# Reading the interface of a minibinder for 5-formyltetrahydrofolate cyclo-ligase

The starting design is a 63-residue minibinder modelled against 5-formyltetrahydrofolate cyclo-ligase from Micrococcales.

Target sequence: MSGTVQPYPVPHSGQDVGEAKDALRAAIRAEREKRSPRVRARAGADLAQVVGDLPQVREARCVAAYVSRPTEPDTLPLLEMLAGRGVRVLLPVLGSGLQRDWAWFTTADDLQVRAPGRPPEPGGPTLGAGALVEAEAIVAP

Starting binder: MKFKIFQLFKDVILVIPIDENGDIFFPFVVLKNSKSFDELIDDLIDDDDSFVDIYFDFQKYFK

This is the structural model for those sequences.
Amino acid sequence: MSGTVQPYPVPHSGQDVGEAKDALRAAIRAEREKRSPRVRARAGADLAQVVGDLPQVREARCVAAYVSRPTEPDTLPLLEMLAGRGVRVLLPVLGSGLQRDWAWFTTADDLQVRAPGRPPEPGGPTLGAGALVEAEAIVAP
Amino acid sequence: MKFKIFQLFKDVILVIPIDENGDIFFPFVVLKNSKSFDELIDDLIDDDDSFVDIYFDFQKYFK
Repeated sequence: MSGTVQPYPVPHSGQDVGEAKDALRAAIRAEREKRSPRVRARAGADLAQVVGDLPQVREARCVAAYVSRPTEPDTLPLLEMLAGRGVRVLLPVLGSGLQRDWAWFTTADDLQVRAPGRPPEPGGPTLGAGALVEAEAIVAP
Repeated sequence: MKFKIFQLFKDVILVIPIDENGDIFFPFVVLKNSKSFDELIDDLIDDDDSFVDIYFDFQKYFK
């Protein structure tokens, strides 16, 4: 078994899982903030190639994904690559009652910031929470 | 940039970007959606840090 990828704190067995999760989230956010915009943009292009070539994604007719935050690798190249292949792309949106809902990604120009601090959302209609069943693959942060 | 890919189970993939310095940048998850994962997917989609949830709660869903 090759080496463990454990760059982040791990919990003691069975205790303070919530605190351990919060510590890991903070560490991941700190790593994001260290990277320059140039590194993030290059990571985005590489991400599109690697993820787009995974069999689970390449074989899918519908993929659920996300719009990256400014401090994360840019997911837009992946979204555009999938759309260019004719793959339907679901993006999360905030639905009624502040519930997670879905909408189709079309182009980057259709993405709209609906609230400060939240990722941009597609401009088209919300599809209902059940739309996720259409996705054969899911790319999650 | 290099990516380390771990297939945890048949349909769960961890993707670990590693920069030129060897530092891990931004891990994320790729799932092949299936009925056997409906509960896992519902839990993960409610959170924008899905890697964290899989990392700590994995045994709960993938015994």

The binder's third strand pairs with the target's strand at I138 and A140. Its first two strands cover a nonpolar patch around target V50 and L54, its first helix reaches target R100 and W102, and its second helix lies along the target helix carrying K21, L24 and R25.

Every structure and outcome here comes from computation, with no laboratory measurement. Each candidate edits the current lead, initially the starting design, and is compared with it.

## 1. I5F, I13L and F25L

Problem: Would I5F, I13L and F25L likely compromise the binder's hold on the target?

Solution: Unlikely; the predicted hold tightens greatly, and this candidate becomes the current lead. In the binder's first strand, the larger F5 adds target V50 to an existing contact with L54. Nearby, binder L13 keeps target L54 but leaves Q56. In a binder loop, F25 touches target R35, R40, A43 and P73, whereas L25 retains only R35. Better coverage of the nonpolar patch may help, but no edit can be credited individually.

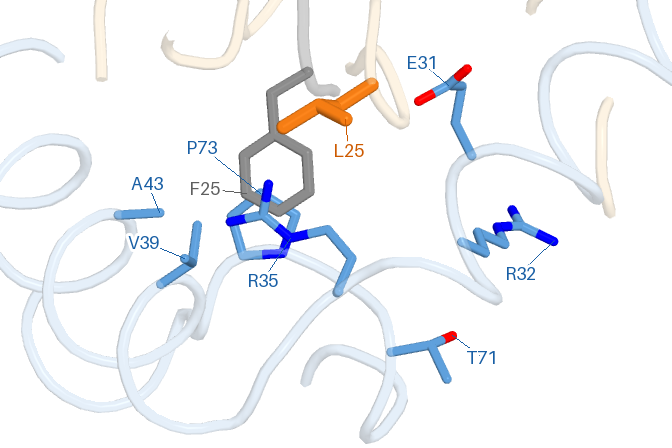
F25L near target R35, A43 and P73, with the old side chain gray, the new one orange and target residues blue. Throughout, dashed lines are the polar contacts of just the one model drawn; only those that persist from model to model count as bonds in the text.

## 2. I45L

Problem: Which word fits the predicted binding of the I45L candidate, stronger or weaker?

Solution: Stronger, so I45L is carried forward. This position in the binder's first helix rests against target R100 and W102 both before and after, so the contacts do not explain the gain. Leucine generally suits helices better than isoleucine, which may contribute.

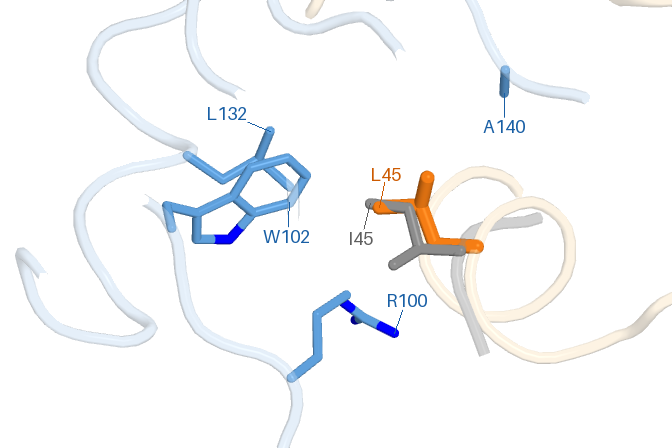
I45L beside target R100 and W102.

## 3. N33K, D38E and F51H

Problem: Do N33K, D38E and F51H reduce the binder's predicted affinity?

Solution: Yes, it seems to decrease, and the current lead stays. Binder N33, just past the third strand, hydrogen-bonds to the backbone of target L132 and A135; lysine bonds to that of V133 instead. In the binder's first helix, D38 has no lasting contact and E38 only grazes target V133. In the second helix, H51 keeps target I28 and gains P141, but loses the contacts F51 makes with Y8 and L24. Either set of losses could matter.

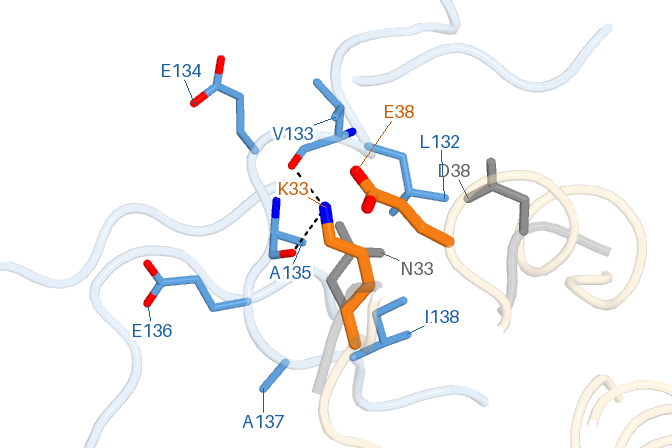
N33K and D38E beside the target stretch from L132 to I138.

## 4. V12Q and F28W

Problem: Are V12Q and F28W expected to increase affinity?

Solution: No; a large decrease is expected, and both are dropped. Binder V12, in the second strand, only brushes target Q56, while F28, in the third, nestles against target L47, V51 and V139. The candidate cannot be placed reliably, so its contacts are unknown. Tryptophan may be too bulky here, though V12Q could share the blame.

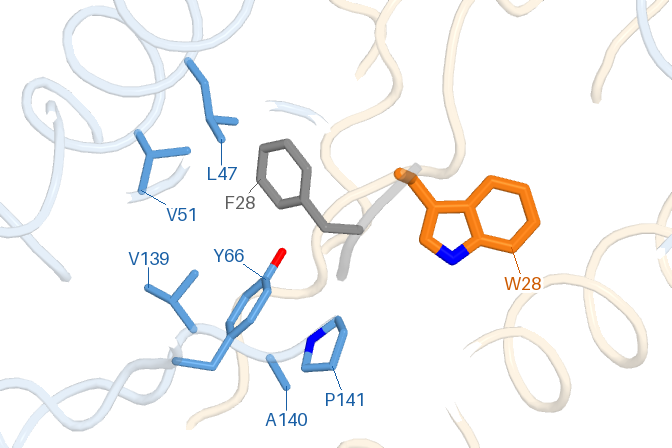
F28W among target L47, V51 and V139.

## 5. N33R and D46E

Problem: Does the candidate with N33R and D46E gain or lose predicted affinity relative to the current lead?

Solution: It loses a great deal and is set aside. Binder R33 lies along the target loop around A135 and keeps the main-chain hydrogen bond with E136, but lacks asparagine's bonds to L132 and A135. In the binder's first helix, D46 forms a salt bridge with target R100, which the longer E46 scarcely contacts. Both edits remove polar interactions, and their effects cannot be separated.

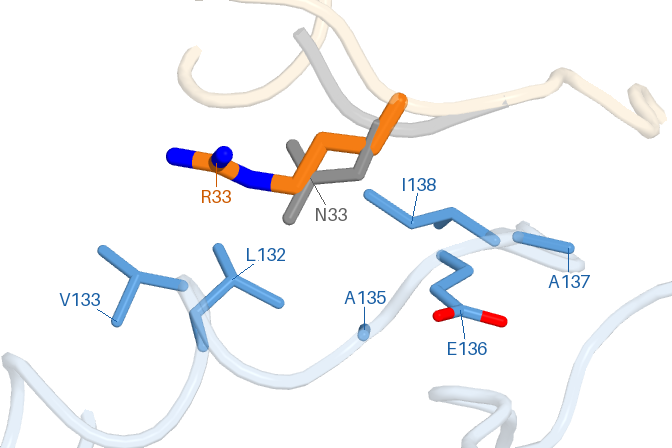
N33R near target V133, A135, E136 and I138.

## 6. N33K

Problem: Would N33K alone likely compromise the binder's hold?

Solution: Yes, the predicted hold loosens, so asparagine stays. Binder K33 touches target L132, A135, E136 and I138 and preserves the main-chain bond with E136, yet the side-chain bonds to L132 and A135 disappear. A short amide probably fits these backbone groups in a way that a long, flexible side chain cannot.

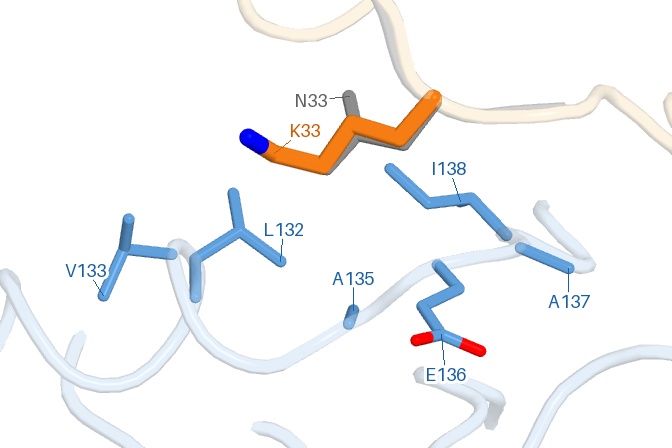
N33K beside target L132, A135, E136 and I138.

## 7. F51H

Problem: Is the modelled binding of the F51H candidate stronger or weaker?

Solution: Much weaker, and the edit is discarded. Binder F51 sits against target Y8, L24 and I28; with histidine, no dependable placement emerges. This largely nonpolar surface probably prefers a phenyl ring to a smaller, polar one. Why candidate 3 suffers less with the same edit is unclear.

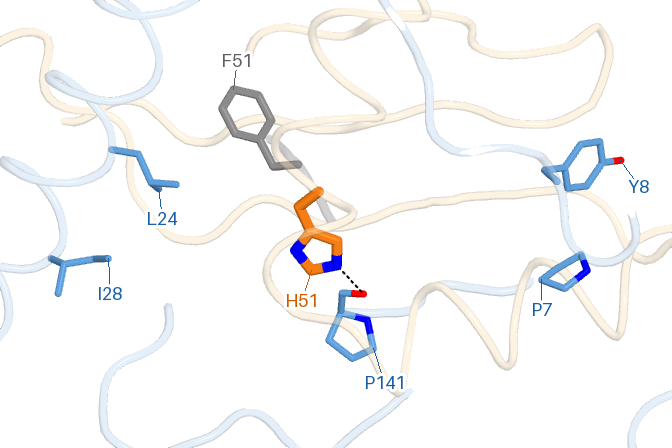
F51H near target Y8, L24 and I28.

## 8. F3V and I24L

Problem: Do F3V and I24L reduce computed affinity?

Solution: Yes, it seems to fall sharply, and neither is kept. Binder F3, in the first strand, covers target D46, L47 and V50, while the binder's loop residue I24 just skims target Y8 and E31. The candidate's position on the target is uncertain. Shrinking F3 plausibly uncovers nonpolar surface, but I24L may contribute too.

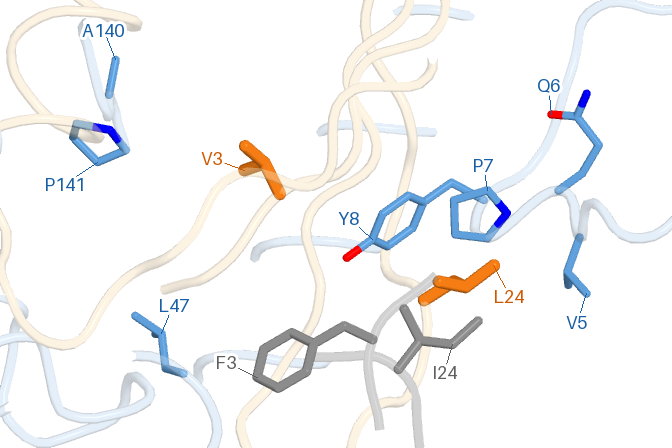
F3V and I24L, laid onto the earlier design's pose, with target P7, Y8 and L47.

## 9. F5I and F26Y

Problem: Are F5I and F26Y expected to increase affinity?

Solution: Yes, an increase is expected, and this candidate becomes the current lead. Binder position 5 returns to isoleucine, exchanging a contact with target V50 for a light touch on V50 and L54. In the loop before the binder's third strand, Y26 keeps the contacts F26 makes with target I28 and R32 but loses E72 and P141. Elsewhere, binder D11 gains a hydrogen bond to target Q56. That bond may help, and tyrosine's hydroxyl may suit its partly charged surroundings, but neither edit is isolated.

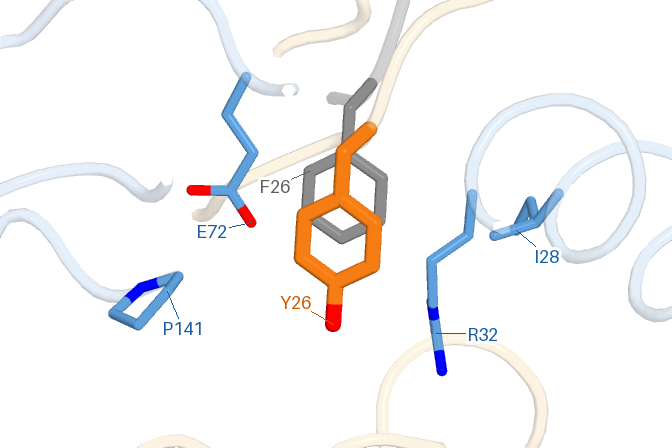
F26Y with target I28, R32, E72 and P141.

## 10. N33K

Problem: On the new current lead, does N33K gain or lose predicted affinity?

Solution: It loses affinity and is not adopted. Binder K33 again lies against the target loop without asparagine's hydrogen bonds to L132 and A135. The same loss in a second background supports the inference that those bonds matter.

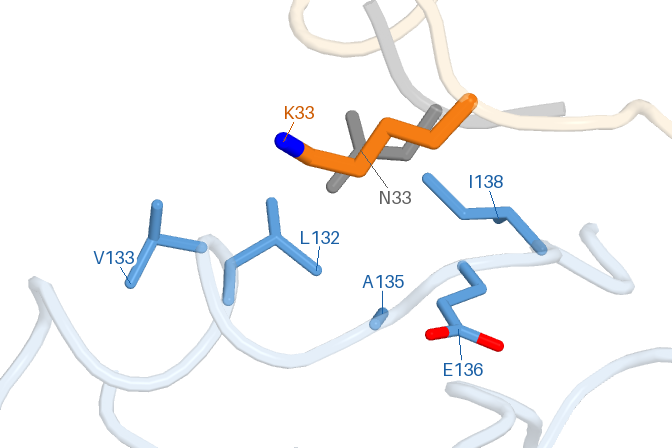
N33K alongside target L132, A135 and E136.

## 11. Q59K

Problem: Would Q59K likely compromise the binder's hold?

Solution: Unlikely; the predicted hold stays about the same, and the current lead is retained. Neither glutamine nor lysine at this position in the binder's second helix makes a consistent target contact, which probably explains why the added charge matters little.

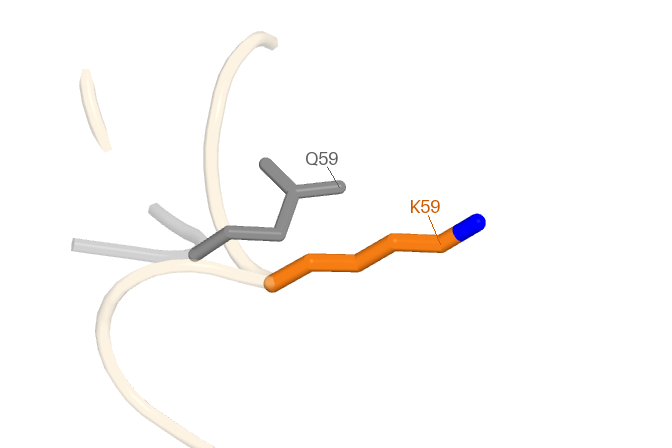
Q59K, with no target residue close enough to be drawn.

## 12. F6Y and D47E

Problem: Which describes predicted binding with F6Y and D47E, stronger or weaker?

Solution: Weaker by a wide margin, so both are dropped. Binder F6, in the first strand, leans on target V5, and tyrosine loses that contact. Binder loop position 47 has no regular target partner with either acid. The bond from binder D11 to target Q56 also disappears, as does binder I24's contact with target Y8. The hydroxyl may disturb the fit, but D47E cannot be cleared.

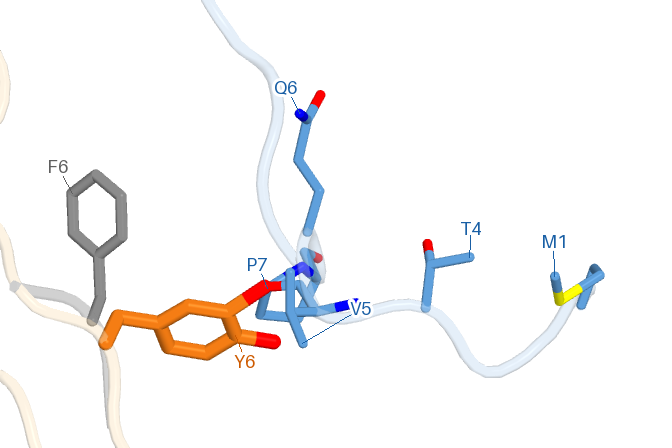
F6Y near target V5, Q6 and P7.

## 13. N33K, D48S and F56Y

Problem: Do N33K, D48S and F56Y reduce modelled affinity?

Solution: Yes, it seems to decrease greatly, and the current lead stands. Binder K33 again lacks the bonds to target L132 and A135. In the loop between the binder's helices, S48 replaces a salt bridge to target R69 with hydrogen bonds to R69 and E72. In the second helix, Y56 keeps phenylalanine's contacts with target P11, A20, K21 and L24 and adds a bond to the backbone of P9. Binder D11 also lets go of target Q56. The new bonds apparently do not offset the losses, though each edit's share is unknown.

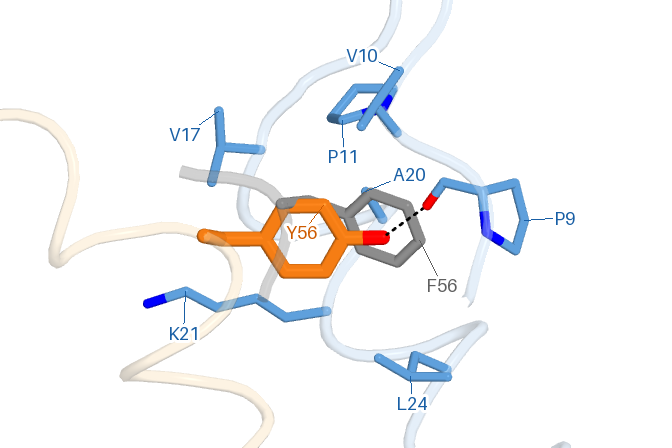
F56Y among target P9, P11, A20, K21 and L24.

## 14. F28S, I41G and D48S

Problem: Are F28S, I41G and D48S expected to increase affinity?

Solution: No; a steep decrease is expected, and none is kept. Binder S28 hydrogen-bonds to target Y66 but abandons L47, V51, V139 and P141. In the binder's first helix, G41 loses isoleucine's contact with target I138, and glycine may also loosen the helix. Binder S48 bonds to target E72 but has no salt bridge with R69. The binder shifts on the target, plausibly because so much nonpolar support goes at once.

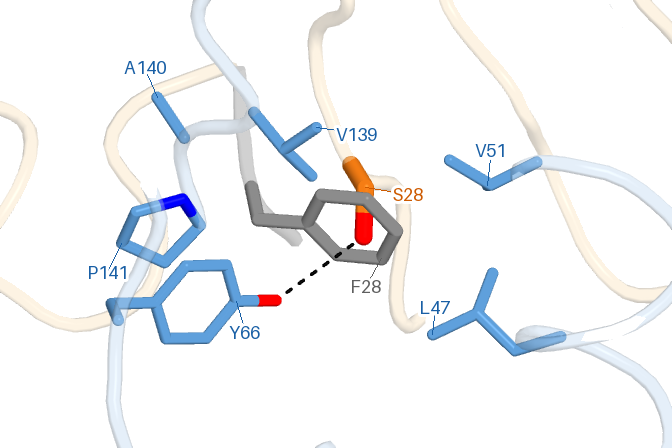
F28S with target L47, V51, Y66, V139 and P141.

## 15. D47E and F51H

Problem: Does the candidate with D47E and F51H gain or lose computed affinity?

Solution: It loses heavily and is set aside. In the current lead, binder D47 has no stable target contact, while F51 rests on target Y8 and I28. The edited binder finds no reliable position. F51H alone has that effect in candidate 7, making it the likelier cause.

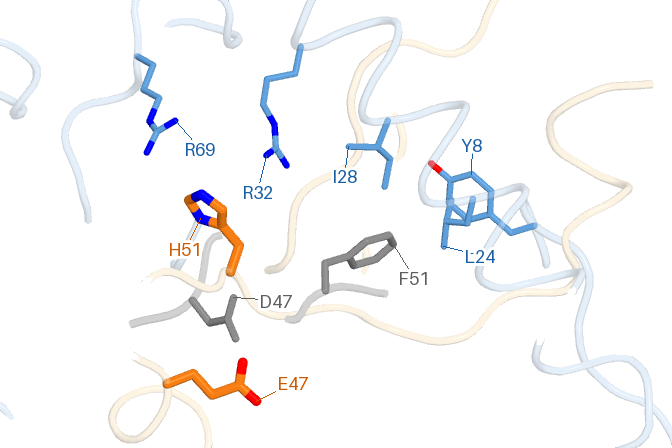
F51H and D47E, laid onto the earlier design's pose, with target Y8, I28 and R69.

## 16. F28K

Problem: Would F28K likely compromise the binder's hold?

Solution: Yes, the predicted hold weakens severely, so phenylalanine stays. Binder F28 fits against target L47, V51, V139 and P141, whereas the lysine candidate yields no trustworthy arrangement. Burying a charge here is probably costly. Together with the tryptophan and serine candidates, this suggests a site that needs both nonpolar character and a suitable size.

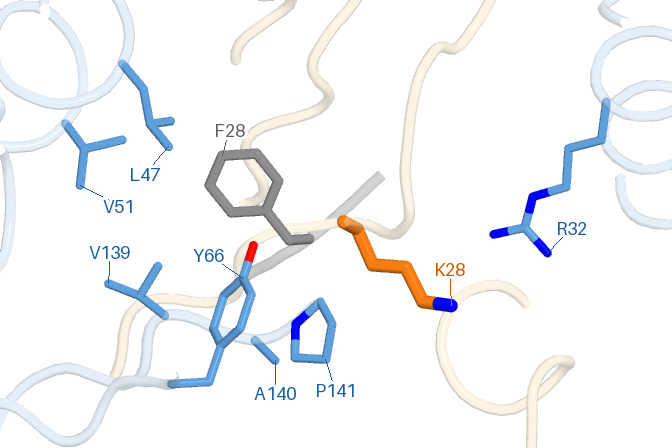
F28K among target L47, V51, V139 and P141.

## 17. I16V

Problem: Is predicted binding with I16V stronger or weaker?

Solution: Neither; it is about equal, and the current lead is unchanged. In the binder's second strand, valine touches target P7 just as isoleucine does, so the missing carbon seems dispensable. Binder Y55 gains a hydrogen bond to target Q6 without evident benefit.

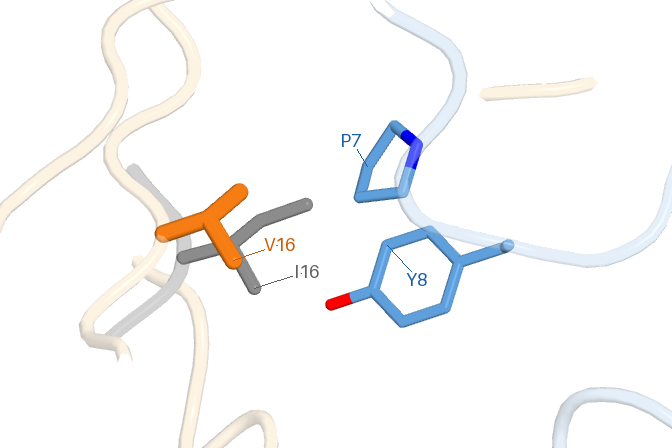
I16V beside target P7 and Y8.

## What this target wants from a binder

Candidate 9 is the best overall, with a confidently modelled interface and far stronger predicted binding than the start. It carries I13L, F25L, F26Y and I45L.

Final binder: MKFKIFQLFKDVLLVIPIDENGDILYPFVVLKNSKSFDELIDDLLDDDDSFVDIYFDFQKYFK

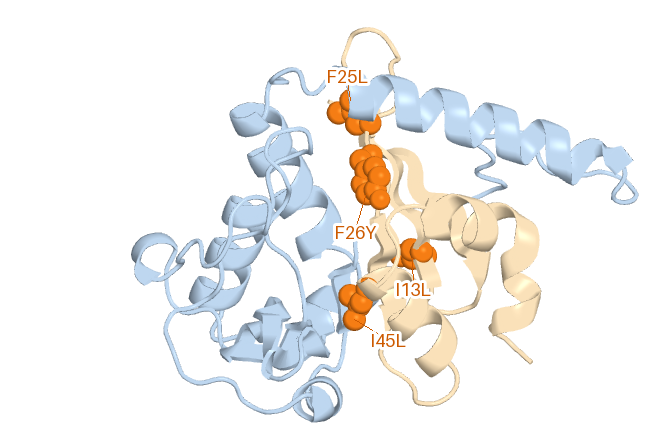
The whole final complex, with the target pale blue, the binder pale orange and side chains that differ from the start as orange spheres.

The predictions favor a binder strand paired with target I138 and A140, flanked by fitted nonpolar side chains. The clearest preferences are phenylalanine at binder 28, against target L47, V51 and V139; phenylalanine at binder 51, against target Y8 and I28; and leucine at binder 45, against target R100 and W102. Evidence for binder F3, F6 and F56, and for the retained L13, L25 and Y26, comes only from combined edits.

Among polar contacts, the predictions favor asparagine at binder 33, bonded to the backbone of target L132 and A135. They also lean toward aspartates at binder 46 and 48, facing target R100 and R69, although neither is tested alone. Binder positions 16 and 59 tolerate the edits tried. The changes to avoid, on these predictions, are long basic side chains at binder 33 and polar or charged replacements for F28 and F51, even when they offer a new hydrogen bond.